The target is a bacterial dinitrogenase iron-molybdenum cofactor biosynthesis domain-containing protein.

Target sequence: MKVAITSKGKTINAEIETRFSRCPFFVIVDTETGDSQAFENPGAPAKDAACMNTVKFLTDRGVKVVITGNVGHNAFVTIQDTPIRIYLGAKGTVRDALEDFEKRKLSRAKEPSVGFMEGLRKK

Starting nanobody, numbered sequentially along the chain: QVKLEESGGGSVQAGGSLRLSCAASGHISSNSMMGWFRQVPGKEREGVARIWVDDGKTWYADSVRDRFTISQDNAKNTVYLQMNSLKLEDTAIYYCTLIDYDRVIGGESVRVWGQGTQVTVSS

The two are predicted to dock like this:
Amino acid sequence: MKVAITSKGKTINAEIETRFSRCPFFVIVDTETGDSQAFENPGAPAKDAACMNTVKFLTDRGVKVVITGNVGHNAFVTIQDTPIRIYLGAKGTVRDALEDFEKRKLSRAKEPSVGFMEGLRKK
Amino acid sequence: QVKLEESGGGSVQAGGSLRLSCAASGHISSNSMMGWFRQVPGKEREGVARIWVDDGKTWYADSVRDRFTISQDNAKNTVYLQMNSLKLEDTAIYYCTLIDYDRVIGGESVRVWGQGTQVTVSS
């Protein structure tokens, strides 16, 4: 399956970017083959629609899993309408995060955050 | 450019063992992965086992876990695949492969393939 890792650079040795929607790069790895490909994140420069641009980009490339440090409310709500699963708590390099995912050391984001960000916007 | 040469294929009865070798010539980056794929005629190639050149960490497909062992001799730039308890479904062409995560062309890490070696398991 294809796994996208949020990254500060273009290689598997690049440092993880902890932000999902505005990460500068995605490193996409096929876990069956080990093939990797880096992409600039089209959501990073977007002013208003970063979450949707990022999610569309990943969906168009057949990504099934995202590995990142953290995910904001808007990104989570946007991605929950897709088959993509988000895993949180990534740290170190892209390679480190992929290993932690394969060893099941990362936590899956299973629910939308209705706390901080939603409270500020709705009320 | 790196070249890969496989050896050790052949015919064996079910339950038997074979050892494949893959010698790499040329410069091998420490940020490389060497390994094995296999292909049954009419099907796509599938990953079997791979090993990180720098630290020797391994990955195995579920279908071969605990039966196959990948190892390396870095002094000879050679990887080995010890195949034990062979089954009929292990019959395939086995390809050595190397992926160099330090060489990225068009956003993709460079991959090299060997010529393949036939493994045939009979009842």

Nothing here is measured: every structure and every effect on binding is a computed prediction.

## Mutant 1

Problem: Would you keep or drop a binder with Trp59 to Leu and Tyr101 to Thr?

Solution: Drop it; predicted binding suffers badly, and no reliable pose emerges. In CDR2, Trp59 only grazes target Thr31 and Glu32. In CDR3, Tyr101 lies against target Ile12 and Ser36 and hydrogen-bonds to the Gly34 backbone. Threonine probably cannot span that distance, though either replacement could be responsible.

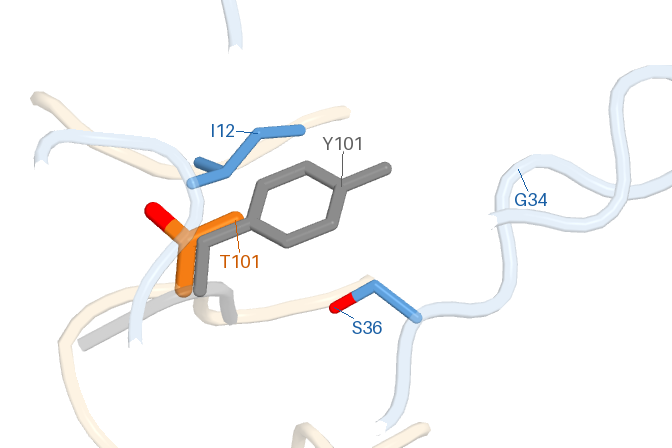
Tyr101 to Thr, overlaid on the parent pose near Ile12, Gly34 and Ser36, with the old side chain gray, the new orange and target residues blue. These views use one predicted model apiece and draw its polar contacts as dashes; some don't hold up in repeat predictions, and the text doesn't count them.

## Mutant 2

Problem: What would you expect Asn31 to Ser and Ile99 to Leu to do to binding?

Solution: Probably weaken it greatly; the model cannot place this mutant with confidence. Asn31 in CDR1 hydrogen-bonds to target Asn13, and Ile99 in CDR3 rests on target Gly34. Serine may be too short, or leucine branched in the wrong place.

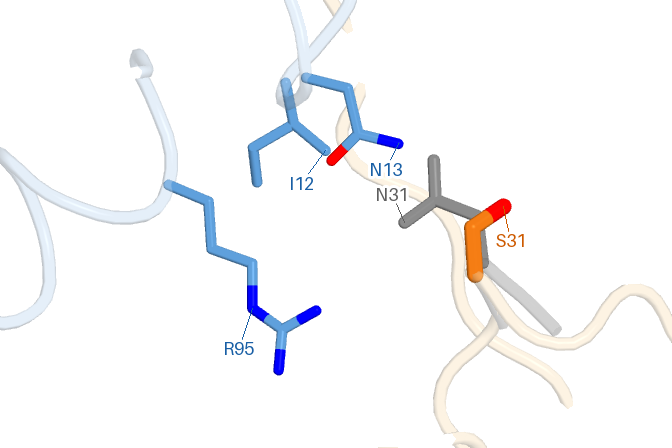
Asn31 to Ser, overlaid on the parent pose near target Ile12, Asn13 and Arg95.

## Mutant 3

Problem: With Ile99 to Phe and Val104 to Thr, can the binder out-bind the parent sequence?

Solution: No, it is predicted to fall far short, with no dependable pose. Val104 in CDR3 merely brushes target Thr11, leaving little to lose. The likelier cause is a bulky ring where Ile99 fits against target Gly34.

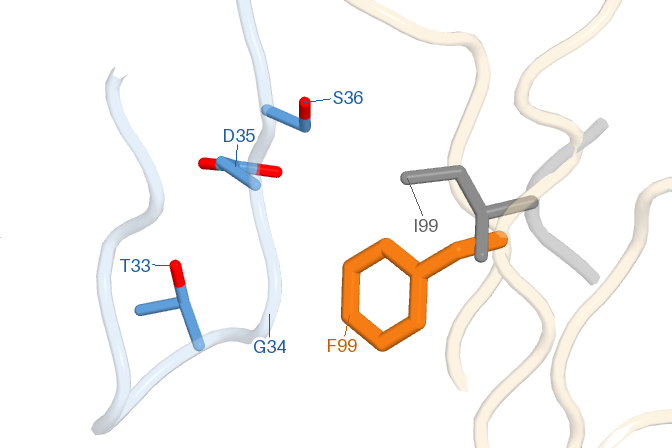
Ile99 to Phe near target Thr33, Gly34, Asp35 and Ser36.

## Mutant 4

Problem: After Tyr101 to Leu and Val104 to Leu, does the nanobody bind more or less avidly?

Solution: Much less avidly, the model suggests, and its placement becomes uncertain. Leucine at 101 stays hydrophobic but has no hydroxyl for the target Gly34 backbone. Any benefit from extra reach at 104, toward target Thr11, cannot be seen here.

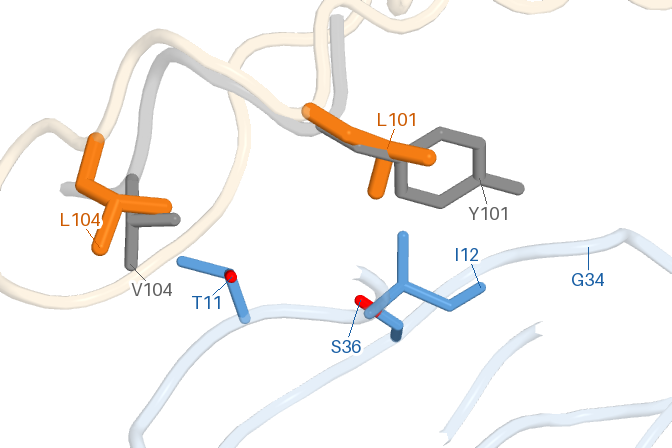
Tyr101 to Leu and Val104 to Leu, overlaid on the parent pose near target Thr11, Ile12, Gly34 and Ser36.

## Mutant 5

Problem: Up, down or flat: binding after Trp52 to Glu and Asp54 to Ser?

Solution: Sharply down in the prediction, with no settled pose. In CDR2, Trp52 covers target Ile12 and Arg95, while Asp54 forms a salt bridge with that arginine. Moving the negative charge to 52 apparently cannot make up for removing both the ring and the original pairing.

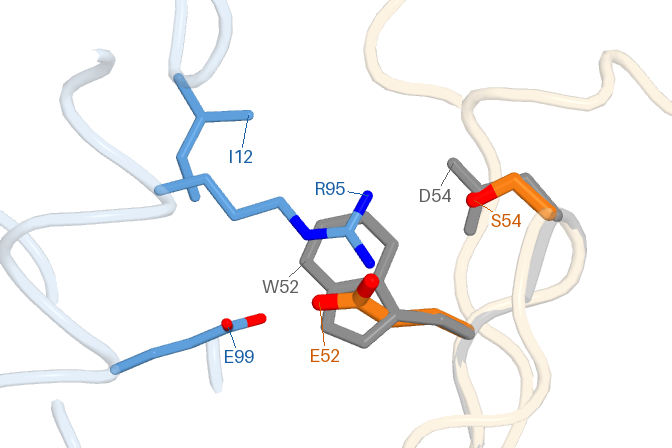
Trp52 to Glu and Asp54 to Ser, overlaid on the parent pose near target Ile12, Arg95 and Glu99.

## Mutant 6

Problem: Do Asp55 to Asn and Val104 to Leu impair binding?

Solution: No, predicted binding improves, and this mutant becomes the parent sequence. CDR2 position 55 gives up its salt bridge and now only skims target Arg95, perhaps affordable because Asp54 remains. Leu104 lies against target Lys10 and Thr11, where valine hardly reached. That added packing plausibly explains the gain, although the replacements are not separated.

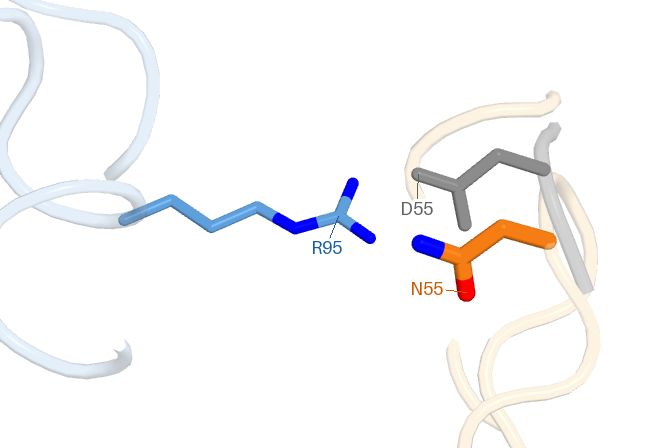
Asp55 to Asn near target Arg95.

## Mutant 7

Problem: Would you keep or drop Tyr101 to Leu with Gly106 to Ser?

Solution: Drop it; computed binding falls steeply, and the pose is unreliable. Gly106 in CDR3 has only a glancing contact with target Gln37. Leucine at 101 again removes the ring against target Ile12 and the hydrogen bond to Gly34, so suspicion of that position grows.

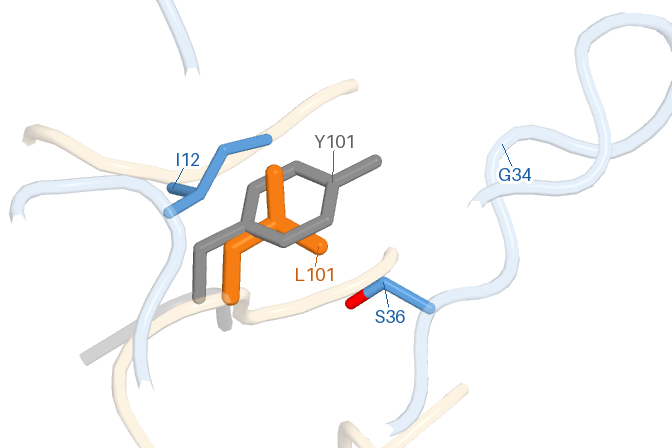
Tyr101 to Leu near target Ile12, Gly34 and Ser36.

## Mutant 8

Problem: What would you expect from Ile99 to Val and Leu104 to Met?

Solution: Probably much weaker binding, as no trustworthy complex is predicted. Valine offers target Gly34 one carbon fewer, and flexible methionine may sit less firmly on target Lys10 and Thr11. The parent contacts do not readily explain so large a loss from such mild changes.

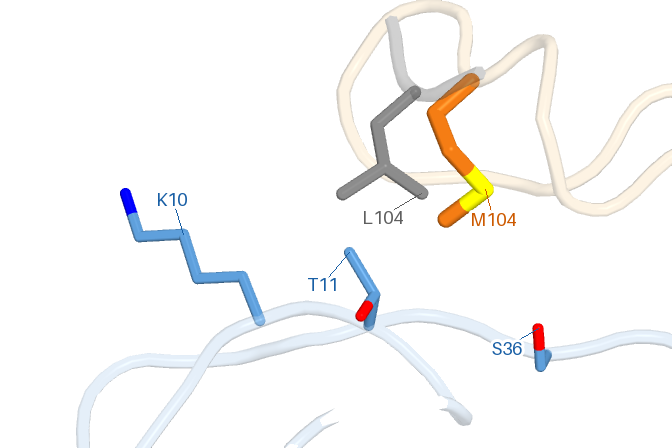
Leu104 to Met near target Lys10, Thr11 and Ser36.

## Mutant 9

Problem: Can a mutant with Arg50 to Leu and Trp52 to Leu out-bind the parent sequence?

Solution: No, it trails far behind in the model and finds no clear pose. Arg50 in CDR2 hydrogen-bonds to the backbone of target Thr31 and Glu32, which a leucine side chain cannot do. At 52, leucine also offers target Arg95 less surface than tryptophan. Both losses may count.

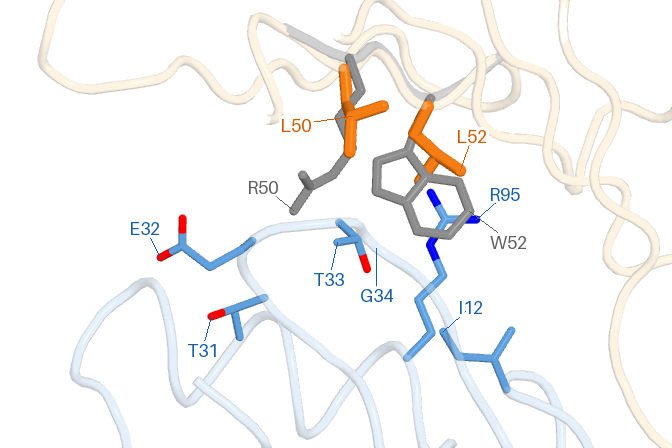
Arg50 to Leu and Trp52 to Leu, overlaid on the parent pose near target Thr31 to Gly34, Ile12 and Arg95.

## Mutant 10

Problem: After Arg50 to Val and Lys57 to Tyr, does the nanobody bind more or less avidly?

Solution: Far less avidly, by prediction, with its position in doubt. Valine cannot supply the hydrogen bonds of Arg50, and tyrosine cannot make the salt bridge from CDR2 Lys57 to target Glu99. Removing two positive charges probably suits this acidic surface poorly.

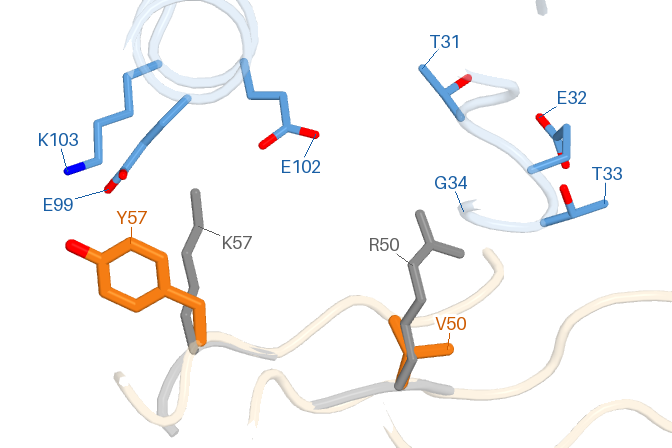
Lys57 to Tyr and Arg50 to Val, overlaid on the parent pose near target Thr31, Glu32, Glu99, Glu102 and Lys103.

## Mutant 11

Problem: Up, down or flat: binding after Arg50 to His and Trp59 to Thr?

Solution: Down in the model, though less drastically. His50 just reaches target Glu32 and Thr33, without arginine's hydrogen bonds to the backbone. Trp59 rests on target Glu32 in the parent sequence, whereas Thr59 makes no lasting contact. Both side chains appear too short.

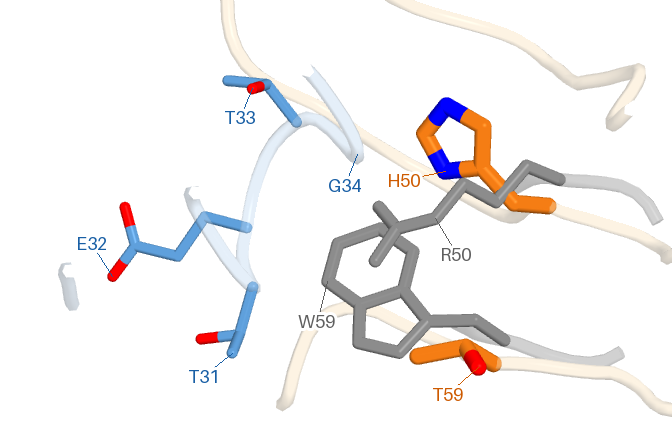
Arg50 to His and Trp59 to Thr near target Thr31 to Gly34.

## Mutant 12

Problem: Do Lys57 to Arg and Glu108 to Arg impair binding?

Solution: No, modelled binding improves, and both enter the parent sequence. Where lysine paired with target Glu99, Arg57 lies along it and forms a salt bridge with Glu102, despite the like charge of target Lys103 nearby. In CDR3, Arg108 keeps the packing against target Gln37 and adds a hydrogen bond. Arginine's reach and multiple donors could help at either site.

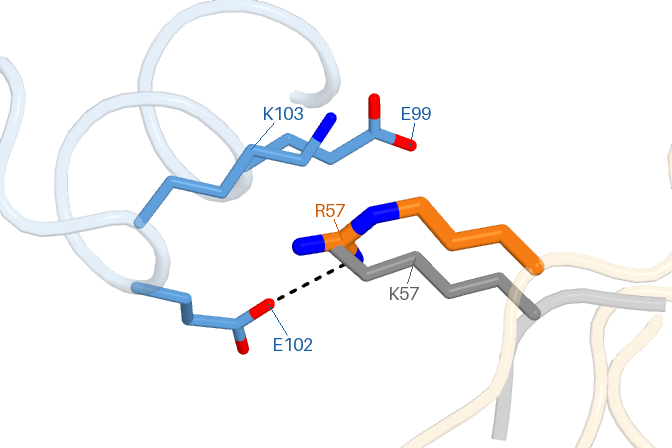
Lys57 to Arg near target Glu99, Glu102 and Lys103.

## Mutant 13

Problem: Would you keep or drop Arg57 to Leu with Gly107 to Trp?

Solution: Drop it; predicted binding suffers heavily, with no credible pose. Leucine cannot pair with target Glu102. Gly107 in CDR3 makes a main-chain hydrogen bond with target Ala38, and tryptophan may crowd or distort that close approach.

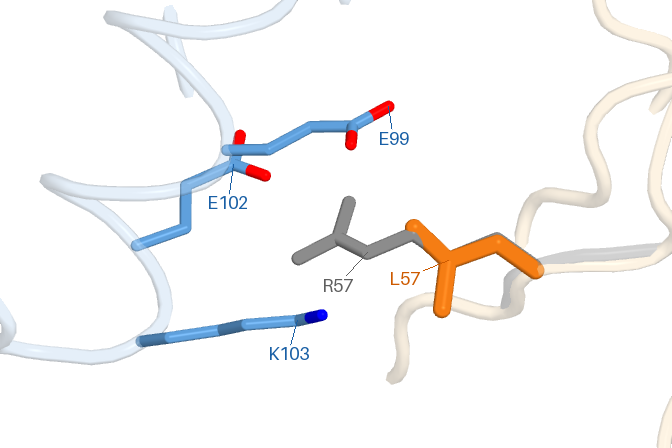
Arg57 to Leu, overlaid on the parent pose near target Glu99, Glu102 and Lys103.

## Mutant 14

Problem: What would you expect Met33 to Gln and Gly106 to Asp to do to binding?

Solution: Probably strengthen it; the prediction improves, and both are carried forward. CDR1 position 33 has no consistent target contact before or after, and the backbone at 106 hydrogen-bonds to target Gln37 with either residue. Binder Arg50, however, gains packing against target Thr33 and Gly34. The benefit may be indirect, since contacts at the replaced positions do not explain it.

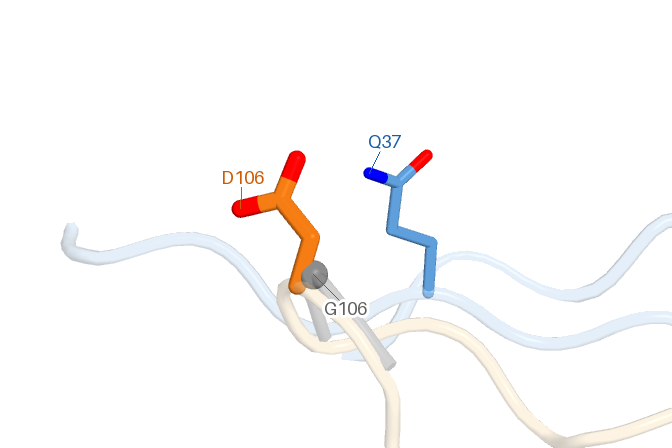
Gly106 to Asp near target Gln37.

## Mutant 15

Problem: With Asp54 to Tyr and Ser109 to Tyr, can the binder out-bind the parent sequence?

Solution: No, it is computed to fall well short, and docks without confidence. Tyr54 lacks the charge to pair with target Arg95. Ser109 in CDR3 hydrogen-bonds to target Ser36 through both main chain and side chain, a snug arrangement that a ring would probably disrupt.

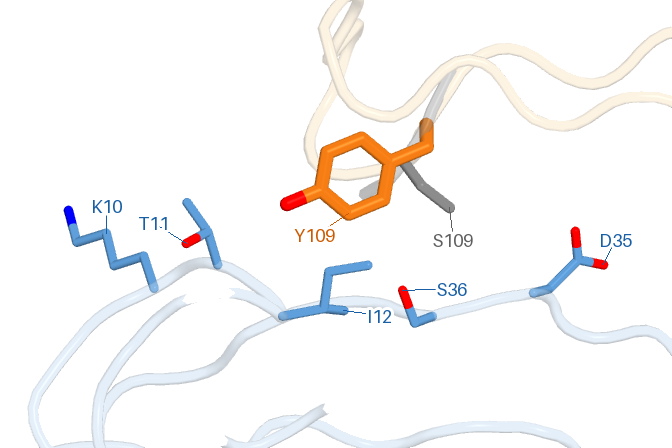
Ser109 to Tyr near target Lys10, Thr11, Ile12, Asp35 and Ser36.

## Mutant 16

Problem: After Tyr101 to Val and Leu104 to Thr, does the nanobody bind more or less avidly?

Solution: Much less avidly, the model says. Val101 still meets target Ile12 but loses the Ser36 packing and the Gly34 hydrogen bond. Thr104 leaves target Lys10 and scarcely reaches Thr11. Hydrogen bonds from binder Asp106 to target Gln37 and from binder Ser109 to target Ser36 also disappear, suggesting that the smaller side chains loosen CDR3 more widely.

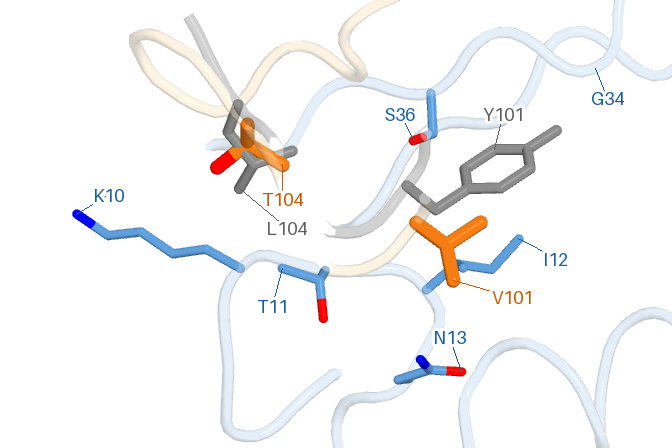
Tyr101 to Val and Leu104 to Thr near target Lys10, Thr11, Ile12, Gly34 and Ser36.

## What the target wants

The best design is mutant 14, predicted to bind far better than the start. It carries Met33 to Gln, Asp55 to Asn, Lys57 to Arg, Val104 to Leu, Gly106 to Asp and Glu108 to Arg.

Final sequence: QVKLEESGGGSVQAGGSLRLSCAASGHISSNSQMGWFRQVPGKEREGVARIWVDNGRTWYADSVRDRFTISQDNAKNTVYLQMNSLKLEDTAIYYCTLIDYDRLIDGRSVRVWGQGTQVTVSS

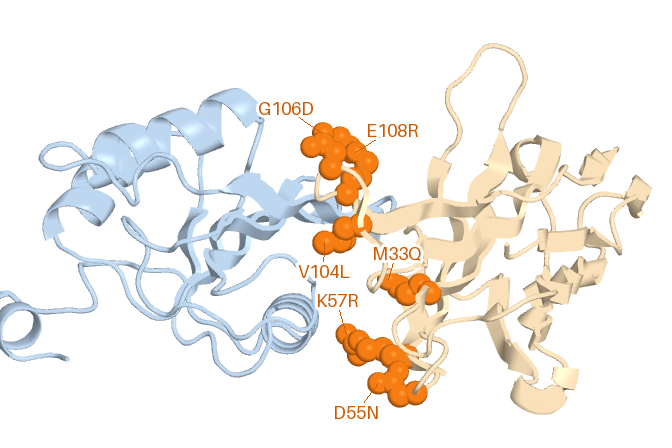
The final complex, with the target pale blue, the binder pale orange and side chains that differ from the start as orange spheres.

Along the target strand from Gly34 to Ala38, the predictions favor close backbone pairing through small binder residues, Gly107 and Ser109. Beside them, Arg108 engages target Gln37, and Arg111 pairs with target Asp35. They also favor shaped packing: Ile99 on target Gly34, Tyr101 across Ile12 and Ser36 with a hydrogen bond to Gly34, and Leu104 on Lys10 and Thr11.

At the target loop from Thr31 to Thr33, the favored binder supplies a long hydrogen-bond donor, Arg50, and aromatic surfaces, framework Phe37 and Trp59. On the helix, it meets target Arg95 with Trp52 and Asp54, and target Glu99 and Glu102 with Arg57.

Since replacements come in pairs, individual roles remain inferences. With that caution, the predictions argue against shortening binder Arg50 or Tyr101, reshaping Ile99, removing the charge at 54 or 57, and placing bulky rings at 107 or 109.